A minibinder against a methyltransferase domain-containing protein

A phenylalanine on a short stretch of helix is the most distinctive residue of the site considered here. With a second phenylalanine and two valines, it forms a hydrophobic patch bordered by acidic side chains. The target is an S-adenosylmethionine-dependent methyltransferase domain-containing protein, and its partner is a helical minibinder of 63 residues. All structures and binding effects described here come from computation, not from measurement.

Target sequence: MTVAMSEADVKLPLEFIDFSAVAEDACRLFHGRGHTYAGFEHMNIDWLSPVALITLYKEEENDYLLLLAESLQAQLGEQCKTVLVQFRCRERAPTALFLGEECHRTEITENGMTFNLEFGRAQNTGLFLDMANGRQWVKEQSENANVLNLFSYTCAFSVAALAGGADKVMNVDLSRTSLTMGRDNHRSNGHDLKRVKFEGVDIFKSYGRLRKHGPYDLLISDPPSFQKGSVDIKRDYSKIIKRIPQLMKPGGKVMLCLNAPELGEQFLFDNVVEHCPDCVFQEQLAPPVVFKEAEEGKGLKVLIFTYLPKAG

Starting binder sequence: MKRFVSKEDRKKLDKILQKANKEFKDHLDKISNEQLRMLRYLVKFGNLELAKKYFKFLQERVE

In silico complex, binder last:
């Protein structure tokens, strides 16, 4: 005798999603990785209109995923054309179509900005949604600014800076592919590319080049916690912080980002006080509330400092 | 971003802030209000060694 799965017998995360609050802008719908929902620690769900993306960190039954995809589409309505599942638990993190039309690329909006996302090519889609409030802060702070964007990835902070009226942005990332996506993101927003530079170099070997394009009004540092052959944040964050005096205008702002669950804000404060105590803490930016964590300090940390050297 | 802080360490942290209020209040031409706010934040955060290190930094700036 075969037992058929039904929605009434299966626990879905949809009861924790406020679908009435879903807007045109991209957002995290469900943050299971924050460990605030027992039984769903392996799952995130993103709204990337017209795509709902389910991200899995452990295997799940195919029939369960089909039911989840159908239930998501039903709640999101006609605007949801596609439900994809990415299996981060599998080699190369493959993405599979579970409902609707194939979709390999889409443009999403966030706070009046447009970003290009890709599905099924790389492990990441091209934008980290937990940084939305950081991008909004950059937009608000960038009028007439000379901006340095370190570990720029697809240059989402650079897009925010130009949207906020930045004079110039220098983007630095080892991945030339990511910088190409960054150039495309600026084009999708109608930005003047004469104001934006893209340097596919190792930051730790390039300070002379970066200094020549300075001094900067805003420095953004968003390193990966570990990147084989390039970055180990525990070792390397001090190297960035030591260079702030050679890069920044007095009164300039420094955004230091940390996304390593084992490292709290203390790590950044230790490095700043030790290596550039002229950087004075201004504020910490929280991620969007949906990114809540059961244990405080485990999510994205974004700290803003003002560089206040001795006059002289 | 609070952390557990012993009674002994809390007392030492509070004393650092008291000393800062006495020693730095007349030196605002050398120490900014932002720097005093940062010291207060480090005291509130509860890391005694870090607060002591920053306090010493501010002392050196006054001298």
């Amino acid at each position: 005798m075969t037992v058929a799965m039904s929605e009434a017998d299966v626990k879905l995360p949809l009861e924790f999603i406020d679908f009435s609050a879903v807007a045109e802008d991209a957002c995290r719908l469900f943050h299971g990785r924050g460990h605030t929902y027992a039984g769903f620690e392996h799952m995130n769900i993103d709204w990337l209109s017209p795509v709902a993306l389910i991200t899995l960190y452990k295997e799940e039954e195919n029939d369960y995923l089909l039911l989840l995809a159908e239930s998501l589409q039903a709640q999101l309505g006609e605007q949801c054309k596609t439900v994809l599942v990415q299996f981060r638990c599998r080699e190369r993190a493959p993405t599979a179509l579970f409902l609707g039309e194939e979709c390999h690329r889409t443009e999403i909006t966030e706070n009046g900005m447009t970003f290009n996302l890709e599905f099924g090519r790389a492990q990441n889609t091209g934008l980290f949604l937990d940084m939305a409030n950081g991008r909004q802060w950059v937009k608000e702070q960038s009028e007439n600014a000379n901006v340095l964007n370190l570990f720029s990835y697809t240059c989402a902070f650079s897009v925010a800076a130009l949207a906020g009226g930045a004079d110039k942005v220098m983007n630095v990332d080892l991945s030339r592919t990511s910088l190409t996506m960054g150039r495309d993101n600026h084009r999708s927003n109608g930005h003047d590319l004469k104001r934006v530079k893209f340097e596919g170099v190792d930051i730790f070997k390039s300070y002379g080049r970066l200094r020549k394009h300075g001094p900067y009004d805003l420095l953004i540092s968003d390193p990966p916690s570990f990147q084989k052959g390039s970055v180990d944040i525990k070792r390397d964050y001090s190297k960035i912080i030591k260079r702030i005096p050679q890069l920044m205008k007095p009164g300039g702002k420094v955004m230091l980002c940390l996304n390593a669950p084992e490292l709290g804000e203390q790590f950044l404060f230790d490095n700043v006080v030790e290596h550039c105590p002229d950087c004075v803490f201004q504020e910490q930016l929280a991620p969007p509330v949906v990114f809540k964590e059961a244990e405080e300090g485990k999510g994205l940390k974004v700290l803003i400092f003002t560089y206040l050297p001795k006059a002289g | 971003m609070k952390r557990f802080v012993s009674k002994e360490d809390r007392k030492k942290l509070d004393k650092i802030l008291q000393k800062a209020n006495k020693e730095f209040k007349d030196h605002l031409d050398k120490i900014s209000n932002e720097q005093l706010r940062m010291l207060r934040y480090l005291v509130k955060f509860g890391n005694l060694e870090l607060a002591k290190k920053y306090f010493k930094f501010l002392q050196e700036r006054v001298e």

In the starting design, M38, Y41 and L42 of the binder's second helix cover target F269, V280 and F281. The third helix runs past target V273 and P277, forming salt bridges to E274 and D278. In the loop between these helices, binder N47 meets target Q266.

With the starting design as the baseline, M38F raises predicted affinity for the target. The methionine, on the second helix, touches the target strand at V280 and F281. The phenylalanine keeps both contacts and also reaches F269 and V273 on the target helix, so the broad ring probably fills the hydrophobic space between strand and helix more completely. The change is carried forward.

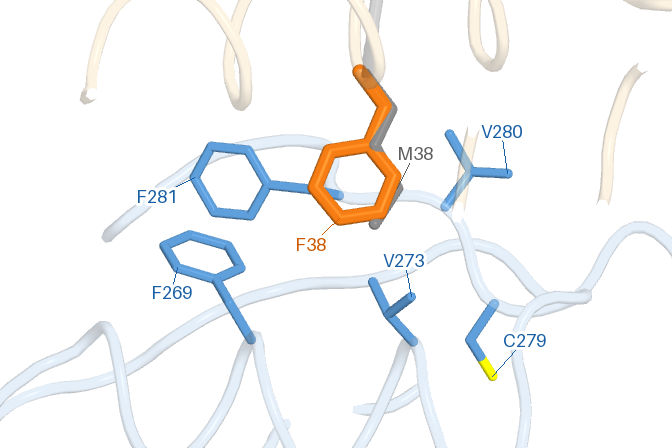
M38F is shown with the old side chain in gray, the new one in orange, and target F269, V273, V280 and F281 in blue. Each close-up shows one of several predicted models, with close polar atoms joined by dashes; only those that persist from model to model count as bonds in the text.

Under K53R, modelled binding is far worse than that of the best design so far. The lysine, on the third helix, lies against target V273 and pairs with E274. With arginine the binder sits differently, and the side chain instead pairs with target D278 and hydrogen bonds to the backbone of L308. Since the charge is unchanged, the shape or hydrogen bonding of the guanidinium group may be responsible. K53 stays.

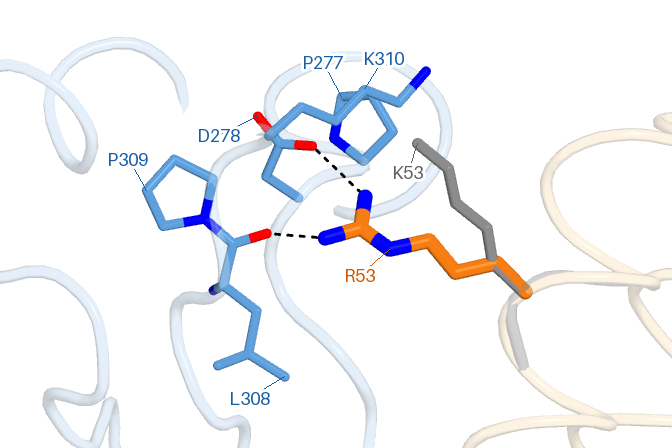
K53R is shown near target D278, L308 and K310, with the old binder laid onto the new pose.

The F57H variant should bind the target about as well as the best design so far. The phenylalanine, further along the third helix, rests on target loop residues P277 and D278. Histidine still meets the proline and forms a hydrogen bond to the aspartate, which may compensate for its smaller nonpolar surface. F57 is retained.

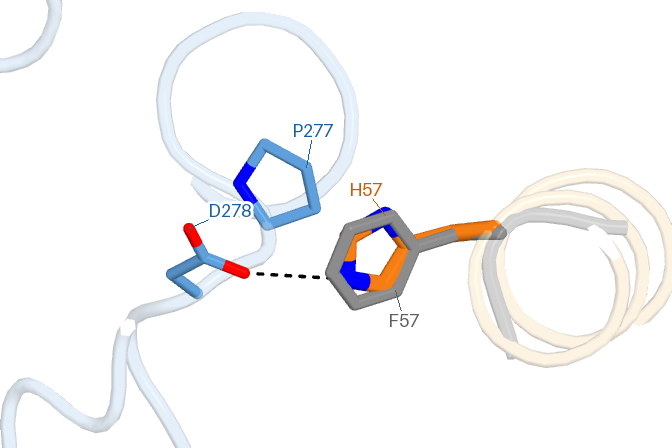
F57H is shown beside target P277 and D278.

Upon N47Y, the complex is predicted to form more readily. In the best design so far, this loop asparagine touches only target Q266. Tyrosine preserves that contact, extends to F269 and hydrogen bonds to E265. The gain plausibly comes from a ring long enough to join the binder's loop to the hydrophobic patch while offering a hydroxyl to its polar border. N47Y is kept alongside M38F.

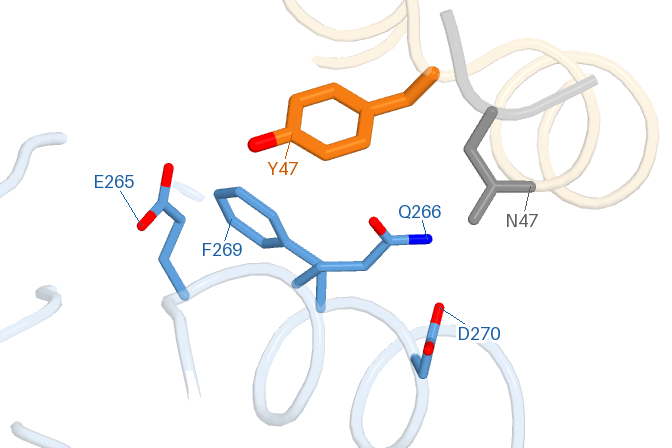
N47Y is shown with target E265, Q266, F269 and D270.

Relative to M38F/N47Y, L50A raises computed affinity. Alanine at this third-helix position touches target F269 and V273, just as leucine does. The new contacts appear elsewhere, as binder L42 settles against target F269 and binder Y47 against E265. This suggests that the smaller side chain lets its neighbours approach more closely. M38F/N47Y/L50A becomes the best design so far.

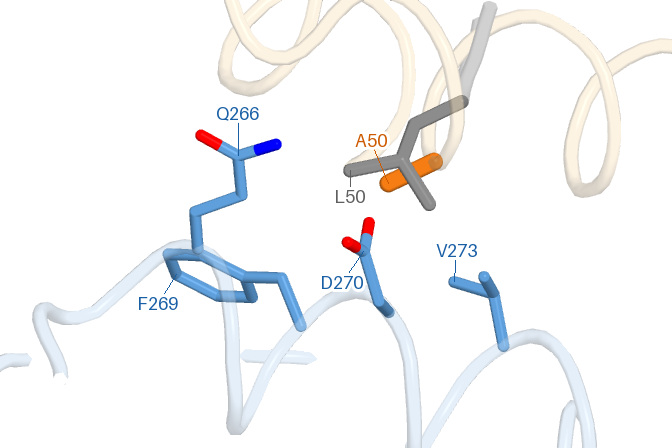
L50A is shown facing target Q266, F269, D270 and V273.

Under Y41F, predicted binding is essentially unaffected. Either ring, projecting from the second helix, lies against target F269 and F281, so the hydroxyl appears dispensable. Binder M1 and K2 pick up contacts with target Q284 and E296, respectively, without evident benefit. The change is not adopted.

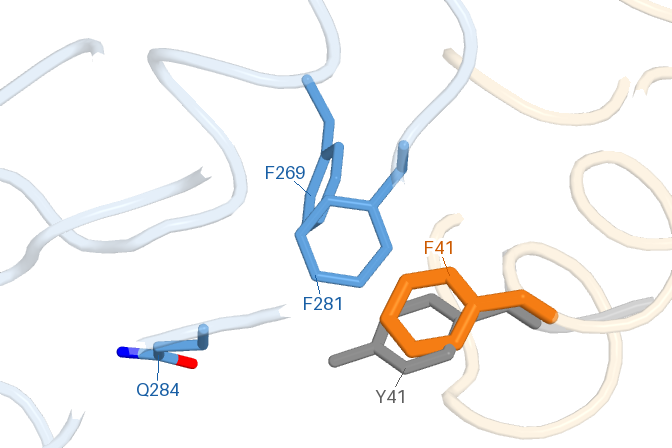
Y41F is shown with target F269, F281 and Q284.

The R37N variant is expected to bind much as the best design so far does. Although position 37 belongs to the binder's second helix, neither side chain has a persistent contact with the target, which probably explains why the charge can be lost at little cost. R37 remains.

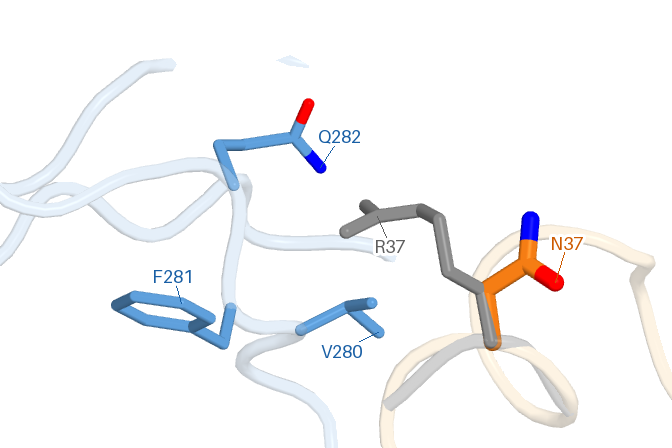
R37N is shown with target V280, F281 and Q282.

Upon Y47W, the modelled complex forms far less readily. The loop tyrosine fits against target E265, Q266 and F269, whereas the tryptophan variant cannot be placed reliably on the target. The indole may be too bulky here, and it lacks the hydroxyl, but there are no dependable new contacts to confirm either reason. Tyrosine is kept.

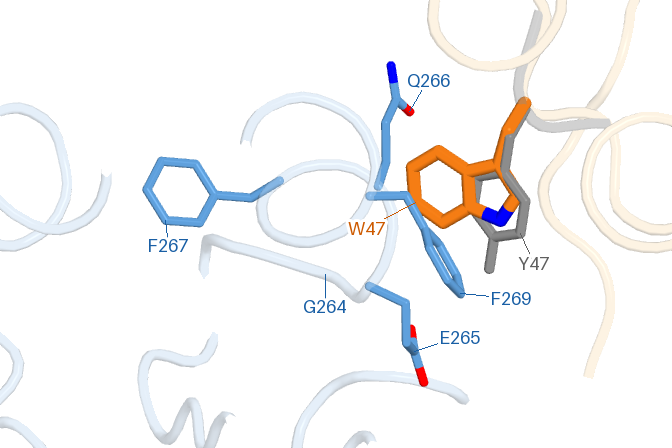
Y47W is laid onto the earlier design's pose, near target E265, Q266 and F269.

Against the best design so far, R61Y leaves predicted affinity near baseline. The arginine, at the end of the third helix, forms a salt bridge with target D278 but also lies against the like-charged K310. Tyrosine hydrogen bonds to D278 and still touches K310, while binder R37 gains a hydrogen bond to the backbone of target Q282. Lost attraction and relieved repulsion may roughly cancel. The design keeps R61.

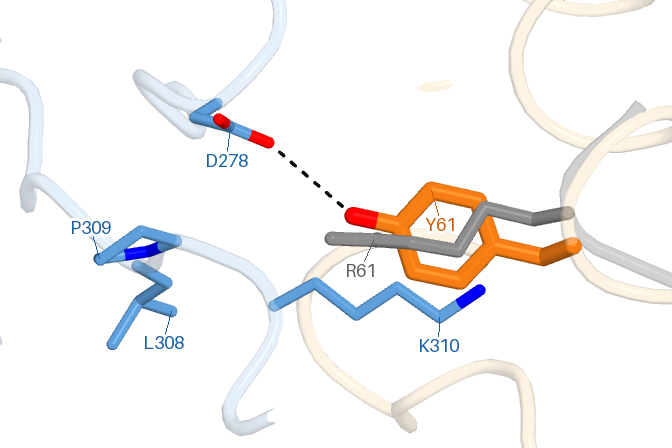
R61Y is shown among target D278, L308, P309 and K310.

Under Y47N, which restores the starting residue, computed binding is far worse. The loop loses its hold on target E265, Q266 and F269, and the binder shifts to a position where the asparagine only grazes V273 and P277. The loss is more pronounced than the earlier gain from N47Y, perhaps because the binder relies more on the tyrosine once position 50 is alanine. The reversion is discarded.

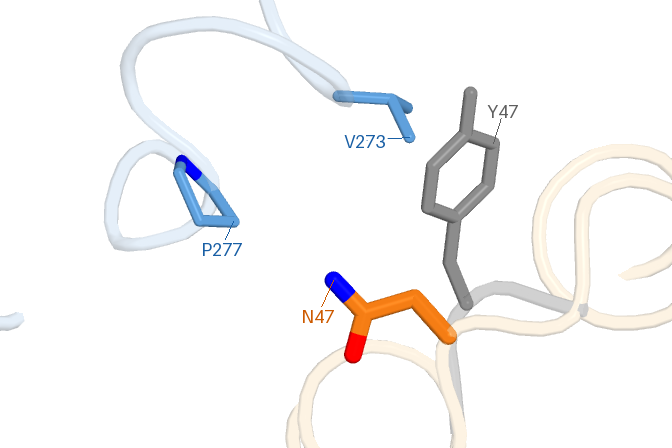
Y47N is shown near target V273 and P277, with the old binder laid onto the new pose.

The K2P variant should bind about as avidly as the best design so far. In the binder's N-terminal loop, lysine and proline alike merely brush target E296. Neither charge nor backbone flexibility seems to matter much here, and K2 is left in place.

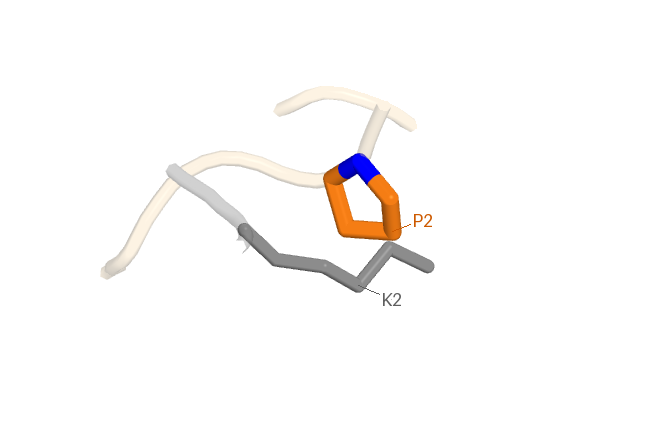
K2P is shown with the old binder laid onto the new pose and no target residue close enough to draw.

Upon K25L, the complex is expected to form far less readily. The lysine sits on the binder's first helix with no lasting target contact, yet the leucine variant has no trustworthy bound arrangement. The contacts do not explain this result, and the change is dropped.

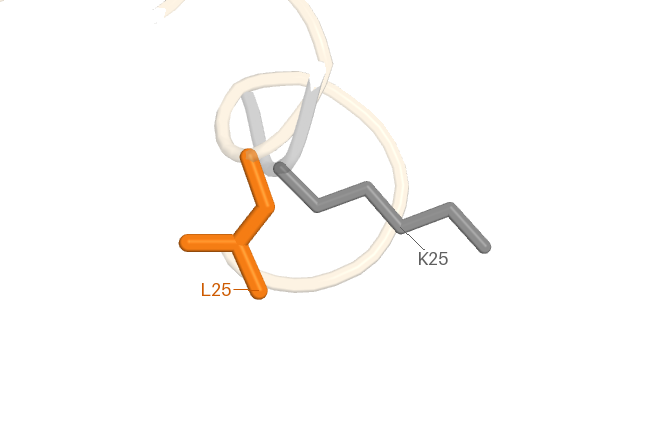
K25L is laid onto the earlier design's pose, with no target residue close enough to draw.

Compared with the best design so far, Y41K greatly lowers predicted affinity. The tyrosine ring covers target F269 and F281, and with lysine in its place the binder's position becomes uncertain. Since phenylalanine serves about as well as tyrosine, the likely need is for a nonpolar ring, which a flexible, charged side chain cannot supply. Y41 is retained.

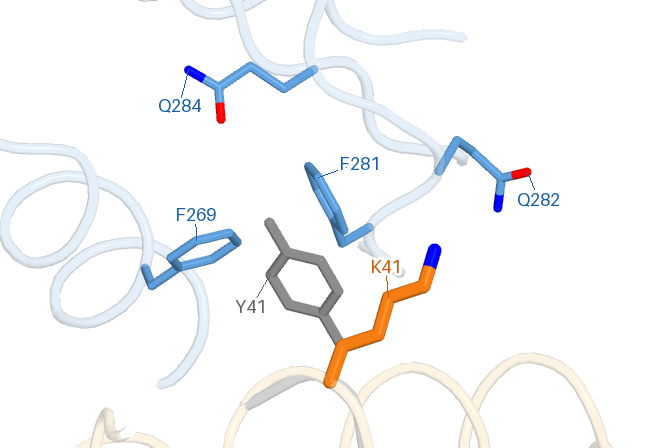
Y41K is laid onto the earlier design's pose, beside target F269, F281, Q282 and Q284.

Under Y54V, binding is predicted to be much worse. The tyrosine reaches from the third helix to target V273, while the valine variant finds no convincing placement. Valine may be too short to cover that surface, and its branching near the backbone is less suited to a helix, so the binder's own structure could also suffer. Y54 stays.

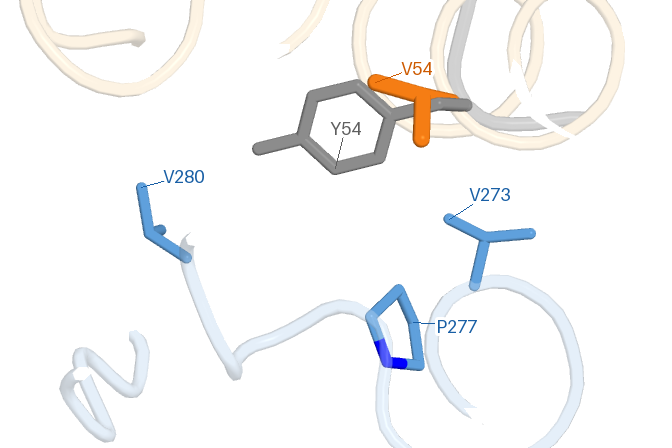
Y54V is laid onto the earlier design's pose, near target V273, P277 and V280.

The R3T variant should hold the target about as well as the best design so far. Arginine in the N-terminal loop hydrogen bonds to target Q266, which threonine scarcely reaches. That bond is probably worth little, as is common where water competes for polar groups at the edge of an interface. The change is not taken up.

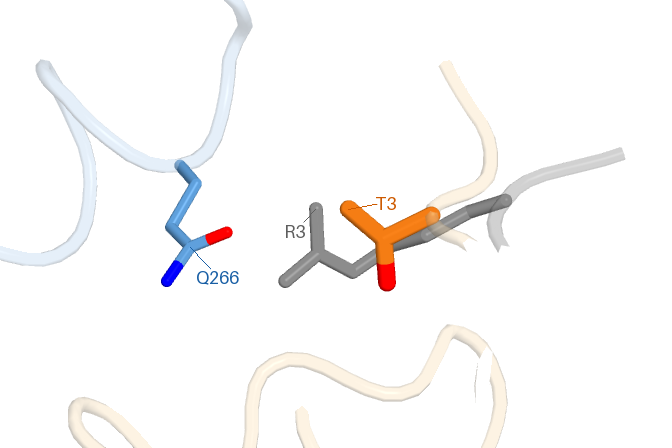
R3T is shown with target Q266.

Upon R37Q, the complex is computed to form about as readily as before. Glutamine, like arginine and asparagine at this second-helix position, makes no stable contact with the target, supporting the view that this side chain contributes little. R37 is kept.

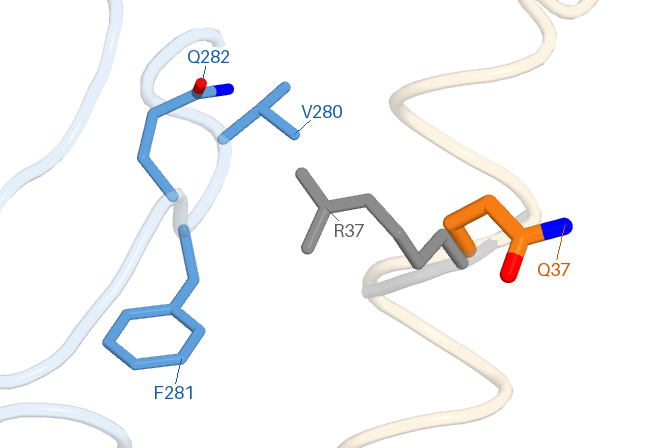
R37Q is shown with target V280, F281 and Q282.

The best design overall is M38F/N47Y/L50A. It is predicted to bind far better than the starting design, and its interface is modelled with confidence.

Final binder sequence: MKRFVSKEDRKKLDKILQKANKEFKDHLDKISNEQLRFLRYLVKFGYLEAAKKYFKFLQERVE

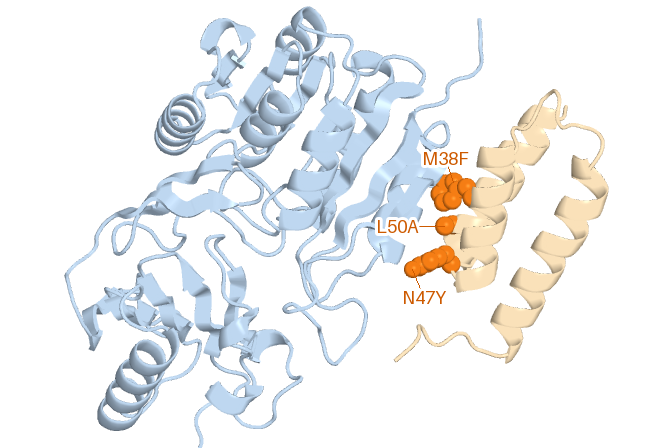
The final complex is shown with the target in pale blue, the binder in pale orange, and the side chains that differ from the start as orange spheres.

The predictions favor a binder that surrounds target F269 with aromatic and other nonpolar side chains. Phenylalanine at binder position 38 spans the target's helix and strand, tyrosine or phenylalanine at 41 covers F269 and F281, and tyrosine at 47 links F269 to E265 and Q266. Among these rings, alanine is preferred to leucine at 50, with binder L42 completing the cluster. On the third helix, the models favor keeping Y54 against target V273 and K53 paired with target E274.

Binder positions 2, 3, 37, 57 and 61 tolerate the replacements tried, without predicted gain. The changes to avoid are lysine at 41, tryptophan or asparagine at 47, arginine at 53, valine at 54 and, for reasons the interface does not reveal, leucine at 25.